How does a small helical protein grip a surface that mixes greasy side chains with positive charges? Exposed nonpolar groups favor burial, while nearby lysines and arginines need water or a polar partner. That is the problem this target, a DUF4428 domain-containing protein from Lachnospiraceae, poses for an 83-residue minibinder.

Target sequence: MIRKGELEMKTCDICDAPLGMFKKFRYAEGYICKACYEKASNHFTETIAKKSYGEIRKLCERQGGLTEDFEITGRIGNYILFDEKNRKICLLNNRINQKQVSEPEFYPLDKISECRIDYRPFMPLGELEDKIKSKEAGTIHSLKVLIKLEDGQEKQIPLISNPVRIKSFAMKQSFSFAKRIAEEIERLKGESVQA

Starting binder: MSNEEKAERLVEIFENVYRAQLGGELDEEDEEEIERAKEKIREIAKDEPIIEELVEEVDDVINANTELSLPDFFEKFLKKLDQ

In silico complex, binder last:
């Protein structure tokens, strides 16, 4: 008698971990857990839906980074990866959907001339922080981290693209991510000067 | 919009997000998990202040970025209810 619901629960095809809701990821021949998916998807930069078991196993066994020249030393959400050793960042473009592959973008820290948080409507940053903490009424219509490159190009990490209530969970989370991203980029640029 | 209609909207959003995350056809156990979560959402709809706030929070999450971050929101929300 092995047809009990718990005994028939899916397990990860790679590591045998139990698979729960929101924690299983499909590939061509079955399912893997989030930990194995992180490895097989190269840290959420690739999709695996069409890959075979053999391909997935090999991908899970590889070490480290996105490319030969990128070693992941930090990550903030699904937005950005850091390589402090090689002095690079990777913009993930907020794409983890297995139906569509987004190309990651790589930039040397030395090519970044400015990094700031941009949001609308405009107000002093301290005022926005206070409104979020106090859960005040109102909306933010856009929120993004702007990264200006030395060649004049400007890259964006959008965190809010449509109006969001200031008092919402989503606002608190998005603003926290925006601050962490901007602060980490500036910190790493400062270490470049010291080295 | 009635509480029942609000609940059915949330159920539809939840199901679409969950199926998109899996990226393929679901088996019977996946379908059962979805139905259990839908029942939980419908039960929450009996408390009008809760369902009204949940609908607004889900709308804010949808508006916050172009990627679906609703799985993380639903996971956190359902976890809080078990406490």
């Amino acid at each position: 008698m092995i047809r009990k619901g718990e005994l028939e629960m899916k397990t990860c095809d790679i590591c045998d971990a139990p698979l729960g809701m929101f924690k299983k990821f499909r590939y061509a021949e079955g399912y893997i857990c989030k930990a194995c998916y992180e490895k097989a998807s190269n840290h959420f930069t690739e999709t695996i839906a069409k890959k075979s078991y053999g391909e997935i196993r090999k991908l899970c066994e590889r070490q480290g980074g996105l490319t030969e020249d990128f070693e992941i030393t930090g990550r903030i959400g699904n937005y950005i990866l850091f390589d402090e050793k090689n002095r690079k960042i990777c913009l993930l473009n907020n794409r983890i959907n297995q139906k569509q592959v987004s190309e990651p973008e790589f930039y040397p820290l030395d090519k970044i001339s400015e990094c700031r948080i941009d949001y609308r409507p405009f107000m002093p940053l301290g005022e926005l922080e206070d409104k979020i903490k106090s859960k005040e009424a109102g909306t933010i219509h856009s929120l993004k981290v702007l990264i200006k490159l030395e060649d004049g190009q400007e890259k964006q990490i959008p965190l809010i693209s449509n109006p969001v209530r200031i008092k919402s969970f989503a606002m608190k989370q998005s603003f926290s991510f925006a601050k962490r991203i901007a602060e980490e980029i500036e910190r790493l640029k400062g270490e470049s000067v010291q080295a | 919009m009635s509480n029942e209609e609000k609940a059915e909207r949330l159920v539809e959003i939840f199901e679409n997000v969950y199926r998109a995350q899996l990226g393929g056809e679901l088996d019977e156990e996946d379908e059962e998990e979805i139905e259990r979560a839908k029942e939980k959402i419908r039960e929450i709809a009996k408390d009008e202040p809760i369902i009204e706030e949940l609908v607004e929070e889900v709308d804010d999450v949808i508006n916050a970025n172009t990627e679906l971050s609703l799985p993380d929101f639903f996971e956190k929300f359902l976890k809080k209810l078990d406490q």

At the outset, binder helices 1, 2 and 4 gather around target M21 and F22, helix 3 lies along the target loop bearing R165, and helix 4 also meets target F169. Each round edits the template, meaning the best binder so far. All structures and binding outcomes here are computed by a model, not measured.

## Round 1

Do D30Y and D60E compromise binding relative to the template?

Prediction: Yes, they compromise it. In the template, D30 in helix 2 forms a salt bridge with target K24 and a hydrogen bond with Y31, while D60 in helix 3 engages both the charge and the backbone of target R165. Tyrosine removes a charge and glutamate lengthens the reach, so either could be responsible. The variant has no reliable pose from which to read new contacts.

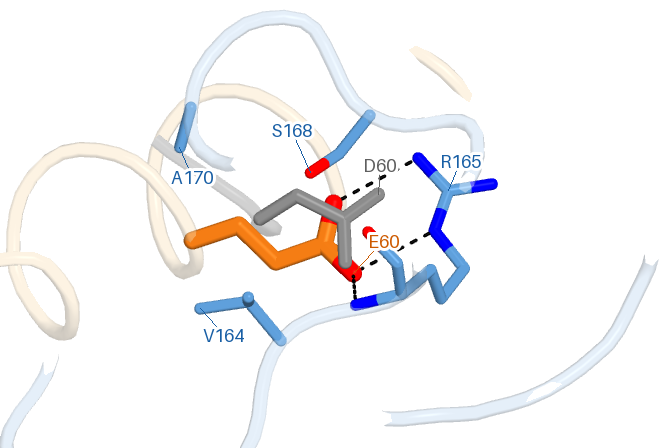
D60E beside target V164, R165 and S168, with the old side chain gray, the new one orange and target residues blue. In every panel, a dashed line is a polar contact in that particular model; the text goes by what most predictions agree on, which may be fewer bonds.

## Round 2

Are G24K, E33F and F74W together affinity-enhancing, affinity-reducing or affinity-neutral?

Prediction: Affinity-reducing. Binder loop residue G24 has no lasting contact, but E33 in helix 2 pairs with target K24, and F74 in helix 4 rests on target F22. The variant's placement is uncertain, so a lost salt bridge or crowding by tryptophan is only a possible explanation.

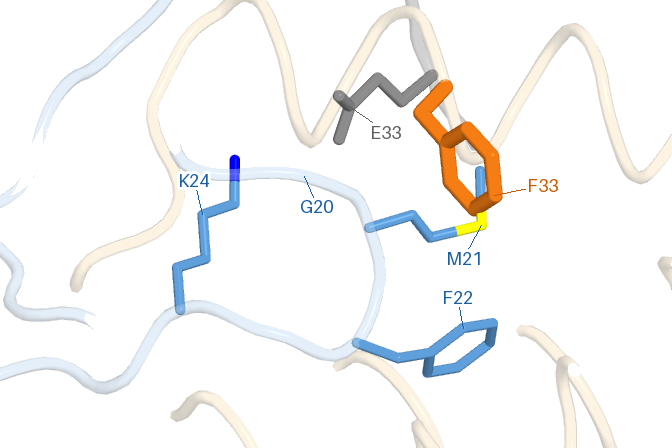
E33F overlaid on the template's pose, near target M21, F22 and K24.

## Round 3

Are F14Y and N63P worth making?

Prediction: Probably not; binding is expected to fall. F14 in helix 1 covers target M21 and F22, and N63 in helix 3 makes backbone hydrogen bonds with target S161 and N162. Proline lacks an amide hydrogen and restricts the backbone, which could disrupt that pairing, although no dependable structure emerges to show it.

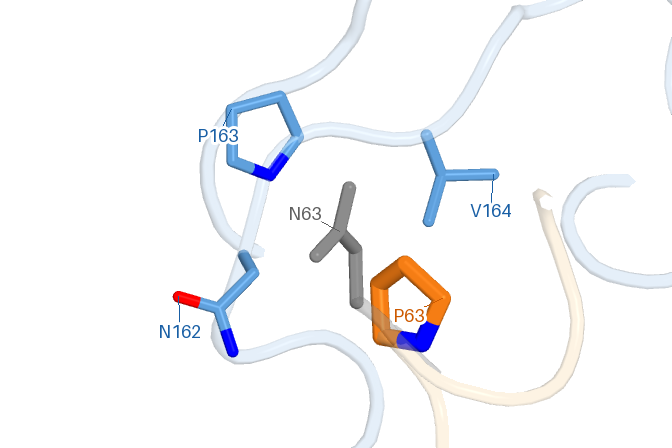
N63P beside target N162, P163 and V164.

## Round 4

Do Q21Y and E56W weaken binding compared with the template?

Prediction: Yes, modelled binding weakens. Q21 in helix 1 hydrogen-bonds to the backbone of target F22, and E56 in helix 3 pairs with target R165. The variant cannot be placed with confidence, but bulky aromatics seem poor substitutes for these flexible polar partners.

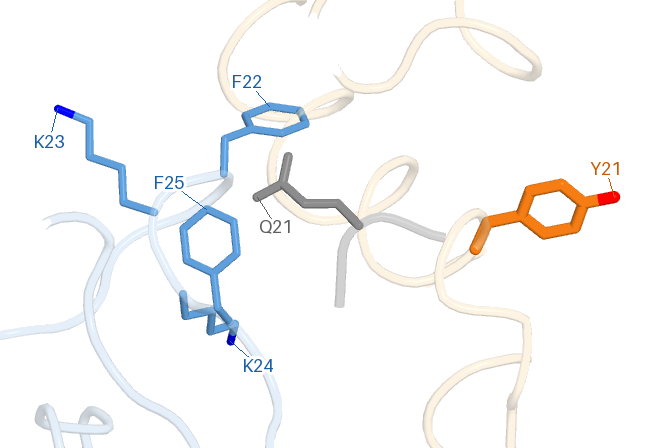
Q21Y overlaid on the template's pose, near target F22 and F25.

## Round 5

How would you categorise the effect of D27M with E33P on affinity?

Prediction: Affinity-reducing. The edits remove the acids that link binder loop position 27 to target K10 and helix position 33 to target K24. Proline may also distort helix 2. With the new pose unresolved, these possibilities cannot be separated.

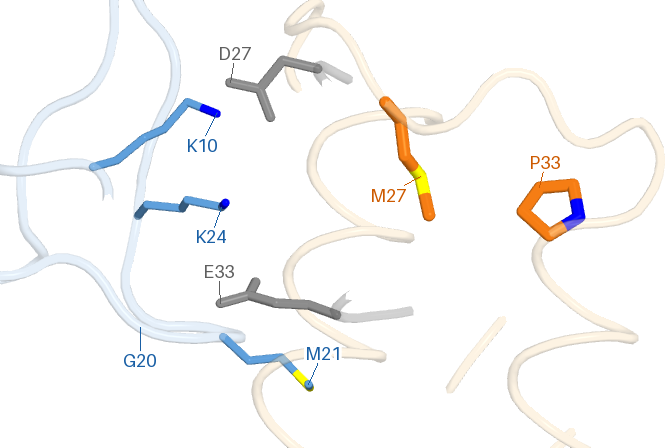
D27M and E33P overlaid on the template's pose, near target K10, M21 and K24.

## Round 6

Consider D30G and D60S for the binder. Worth it?

Prediction: Probably not; weaker binding is predicted. Neither glycine nor serine can supply the charge that the aspartates offer target K24 and R165, and glycine tends to loosen helices. This reasoning rests on the template, since the variant finds no convincing position.

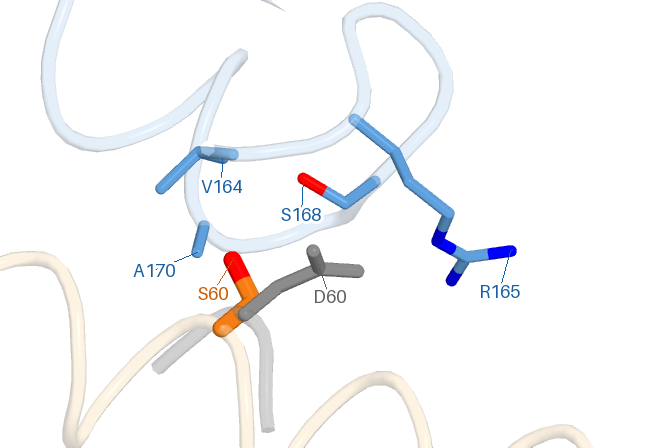
D60S overlaid on the template's pose, near target V164, R165 and S168.

## Round 7

Does combining F14E, E53D and N63Q compromise binding?

Prediction: Yes, it does. F14E puts a charge where a ring covers the nonpolar target M21 and F22. E53D shortens a helix 3 acid paired with target R165, and N63Q lengthens the side chain against target N162. Burying a charge could be costly, but the new contacts are uncertain and no edit is tested alone.

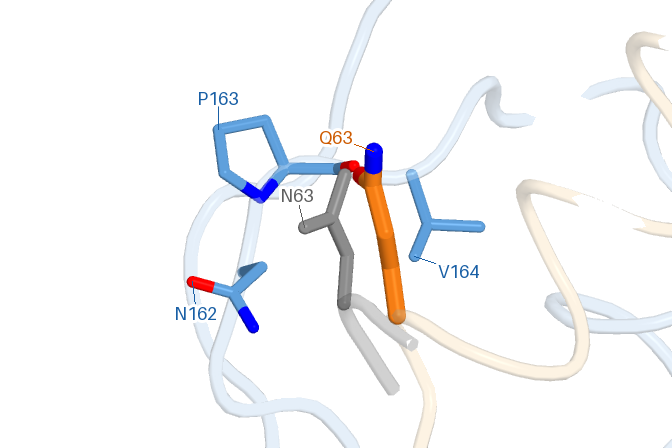
N63Q beside target N162, P163 and V164.

## Round 8

Is E56D with A64L affinity-enhancing, affinity-reducing or affinity-neutral?

Prediction: Affinity-reducing. Binder loop residue A64 only grazes the target around L159, I160 and V164, which need not mean there is room for leucine. The shorter acid at position 56 might also struggle to reach target R165. No trustworthy pose is available to check either idea.

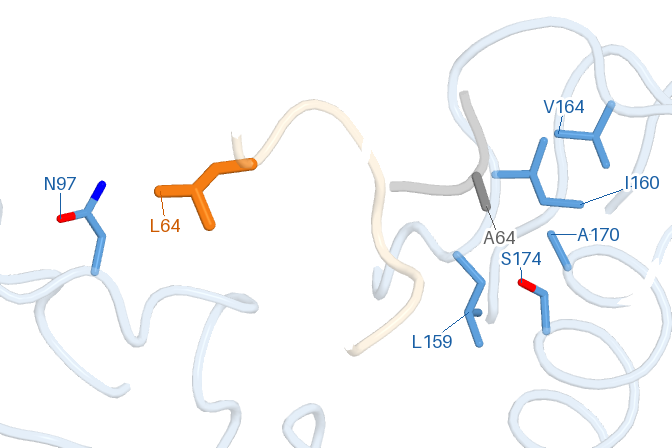
A64L overlaid on the template's pose, near target L159, I160 and V164.

## Round 9

Is it worth introducing N65D, K76W and D82N?

Prediction: Probably, yes. A large gain in binding is predicted. Binder loop residue N65 merely brushes the target, whereas D65 forms a salt bridge with target R95. In helix 4, W76 replaces lysine against target F169, offering that ring a broad aromatic partner. Position 82 makes no steady contact before or after.

The first two edits are plausible contributors, but the pose also shifts, separating binder A37 from target M21 and binder E75 from target K23. The gain belongs to the set, and all three edits enter the template.

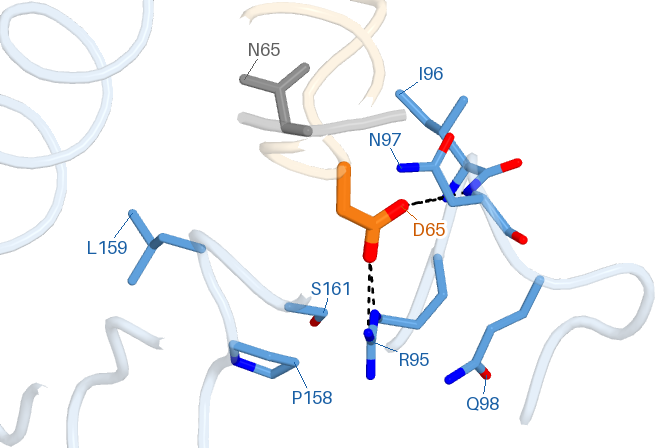
N65D near target R95, N97 and L159.

## Round 10

Do E57D and D60E compromise binding relative to the new template?

Prediction: Yes, severely. Both helix 3 acids form salt bridges with target R165, and each also hydrogen-bonds to the target backbone, E57 at F169 and D60 at R165. The variant keeps both charges yet has no credible pose. This suggests that length matters, since hydrogen bonds demand precise distances and angles.

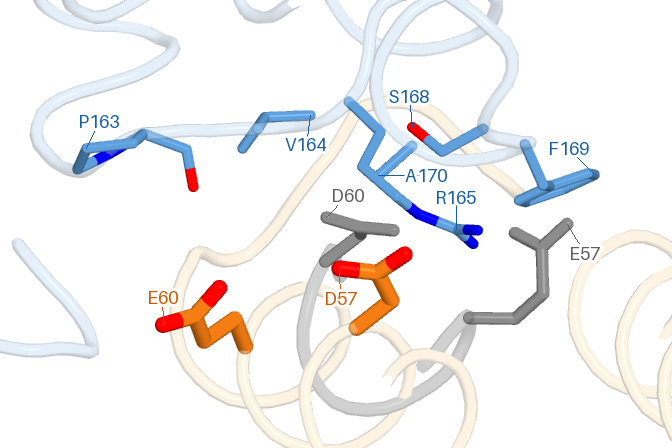
E57D and D60E overlaid on the template's pose, near target R165, S168 and F169.

## Round 11

Which category fits K40R with F73M: enhancing, reducing or neutral for affinity?

Prediction: Affinity-enhancing. Position 40 in helix 2 has no stable target contact with either side chain. In helix 4, M73 takes over the contact with target F169. Elsewhere, binder V11 gains packing against target F22, binder N16 a hydrogen bond to target R26, and binder T66 one to the backbone of target L159. Flexible methionine may let the interface settle differently, though its effect is not isolated. Both edits are carried forward.

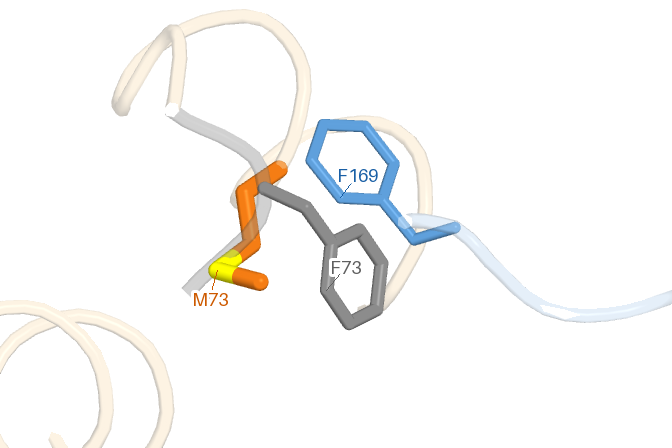
F73M beside target F169, with the old binder laid onto the new pose.

## Round 12

Would Y18L, D65E and L70F be worthwhile?

Prediction: Not for binding; little change is expected. In the current template, Y18 in helix 1 touches target I96 and L70 in helix 4 touches target F22; neither replacement holds a contact. D65, now hydrogen-bonded to target N97 and L159, becomes a glutamate that simply leans on N97. Binder N16 and R19 also lose contacts. These losses do not explain the even result, and the template stays as it is.

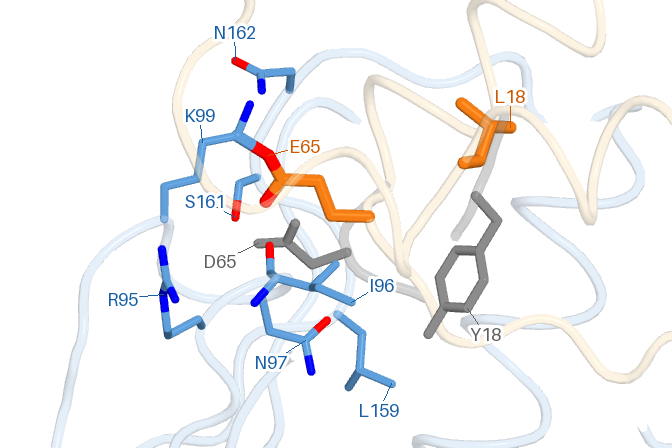
D65E and Y18L near target I96, N97 and L159.

## Round 13

Does binding suffer with E53D and F74Y?

Prediction: No, it improves. D53 keeps the backbone hydrogen bond that E53 now makes to target R165 and adds salt bridges with target R165 and K167. Y74 lies against target F22, as phenylalanine does. Better charge pairing is a reasonable inference, although the tyrosine may contribute. E53D also appears in the losing round 7, where its companions or the different template may account for the result. Both edits join the template.

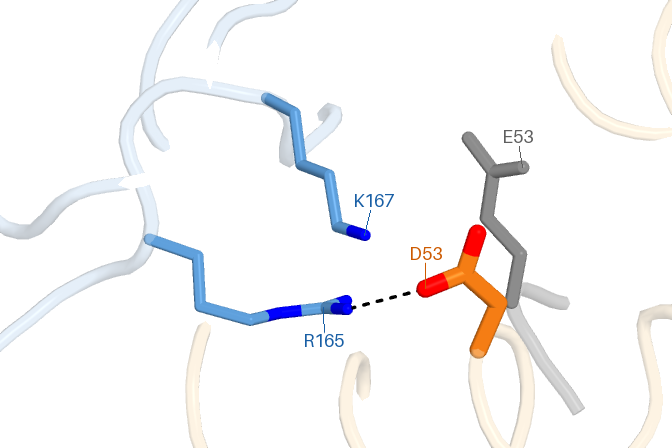
E53D beside target R165 and K167.

## Round 14

Taken together, do D60Q, E67L and L68I enhance, reduce or preserve affinity?

Prediction: Strongly affinity-reducing. Q60 retains the packing and backbone hydrogen bond of D60 but loses the salt bridge to target R165. In the binder loop, L67 still touches target G77 and N78 but gives up hydrogen bonds to N78 and Y79 and packing against Y79 and F177. Binder D53 and E57 each lose a link to target R165 as well.

I68 sits more firmly on target F169, and binder D27 gains a salt bridge with target K50, but these apparently cannot offset the thinner polar network.

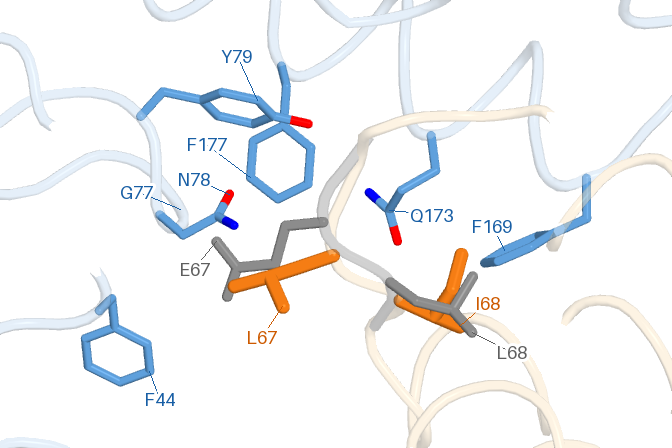
E67L and L68I near target N78, Y79, F169 and F177.

## Round 15

Suppose the binder takes E15Q and E57M. Worth it?

Prediction: Probably not; binding is predicted to fall sharply. E15 in helix 1 only skims target K24 and R26, whereas E57 pairs with target R165 and hydrogen-bonds to the backbone of F169 and A170. Methionine can replace neither interaction, making it the likelier cause, though the variant's arrangement remains unclear.

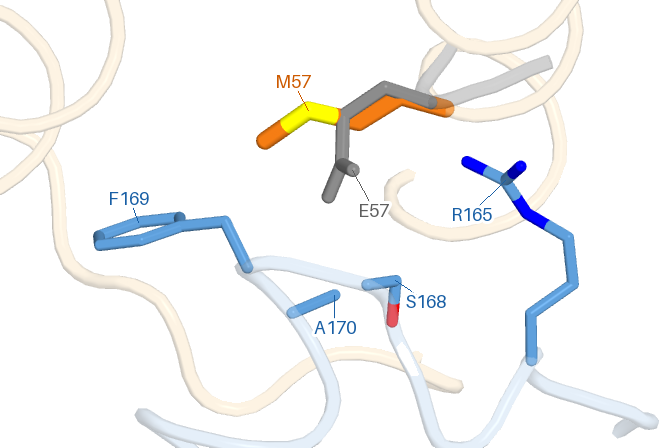
E57M overlaid on the template's pose, near target R165, F169 and A170.

## Round 16

Do D60K and Y74W compromise binding relative to the template?

Prediction: Yes, by a wide margin. Lysine puts a positive charge where D60 pairs with target R165, inviting repulsion. Tryptophan enlarges the ring facing target F22 and, as in round 2, belongs to a losing set. Without a well-defined pose, either or both may be to blame.

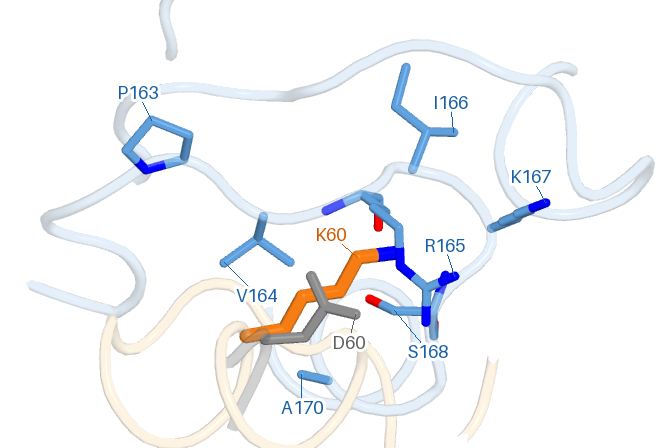
D60K overlaid on the template's pose, near target V164, R165 and S168.

## Round 17

Are E25H and E57D affinity-enhancing, affinity-reducing or affinity-neutral?

Prediction: Affinity-reducing. Binder loop position 25 trades a glancing contact with target N97 for packing against Q98. D57 keeps the salt bridge to target R165 but loses its packing and the backbone hydrogen bonds to F169 and A170. Binder T66 also lets go of target L159 and F177. New contacts, including one from T66 to target Y79, seem insufficient to compensate. As in round 10, aspartate may be too short at position 57.

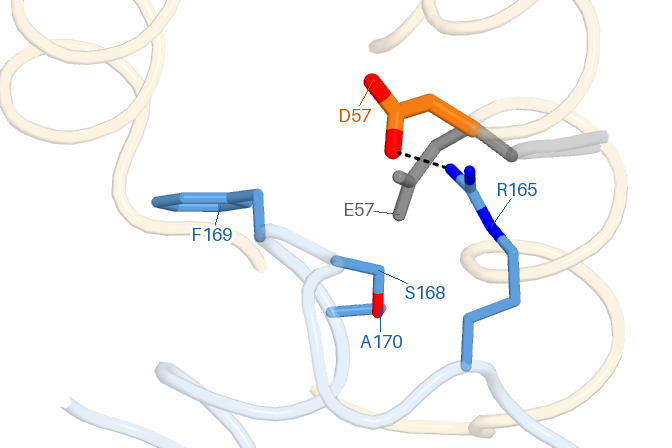
E57D near target R165, S168, F169 and A170.

## What this target wants

The best design is the template from round 13, predicted to bind far better than the start through a confidently modelled interface. It carries K40R, E53D, N65D, F73M, F74Y, K76W and D82N.

Final binder: MSNEEKAERLVEIFENVYRAQLGGELDEEDEEEIERAKERIREIAKDEPIIEDLVEEVDDVINADTELSLPDMYEWFLKKLNQ

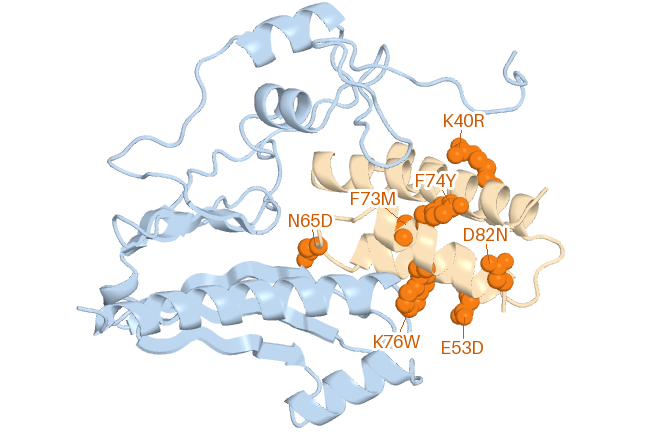
The final complex, with the target pale blue, the binder pale orange and side chains that differ from the start as orange spheres.

The predictions favor an acidic face on binder helix 3, where D53, E56, E57 and D60 surround target R165, and D53 also reaches K167. Length seems to matter alongside charge: glutamate at 57 and aspartate at 60 both bond to the target backbone, and every set that alters either fares worse.

They also favor a polar stretch after that helix. Binder N63 pairs with the backbone of target S161 and N162, D65 and T66 bond to target L159, and E67 bonds to target N78 and Y79. Helix 4 supplies nonpolar and aromatic cover, with L70, P71 and Y74 on target F22, and M73 and W76 on target F169.

Because edits always come in groups, preferences at single positions remain inferences. With that caution, the predictions argue against proline at binder positions 33 and 63, tryptophan at 74, leucine at 64 or 67, and above all against neutralising, reversing or resizing the acids at 57 and 60.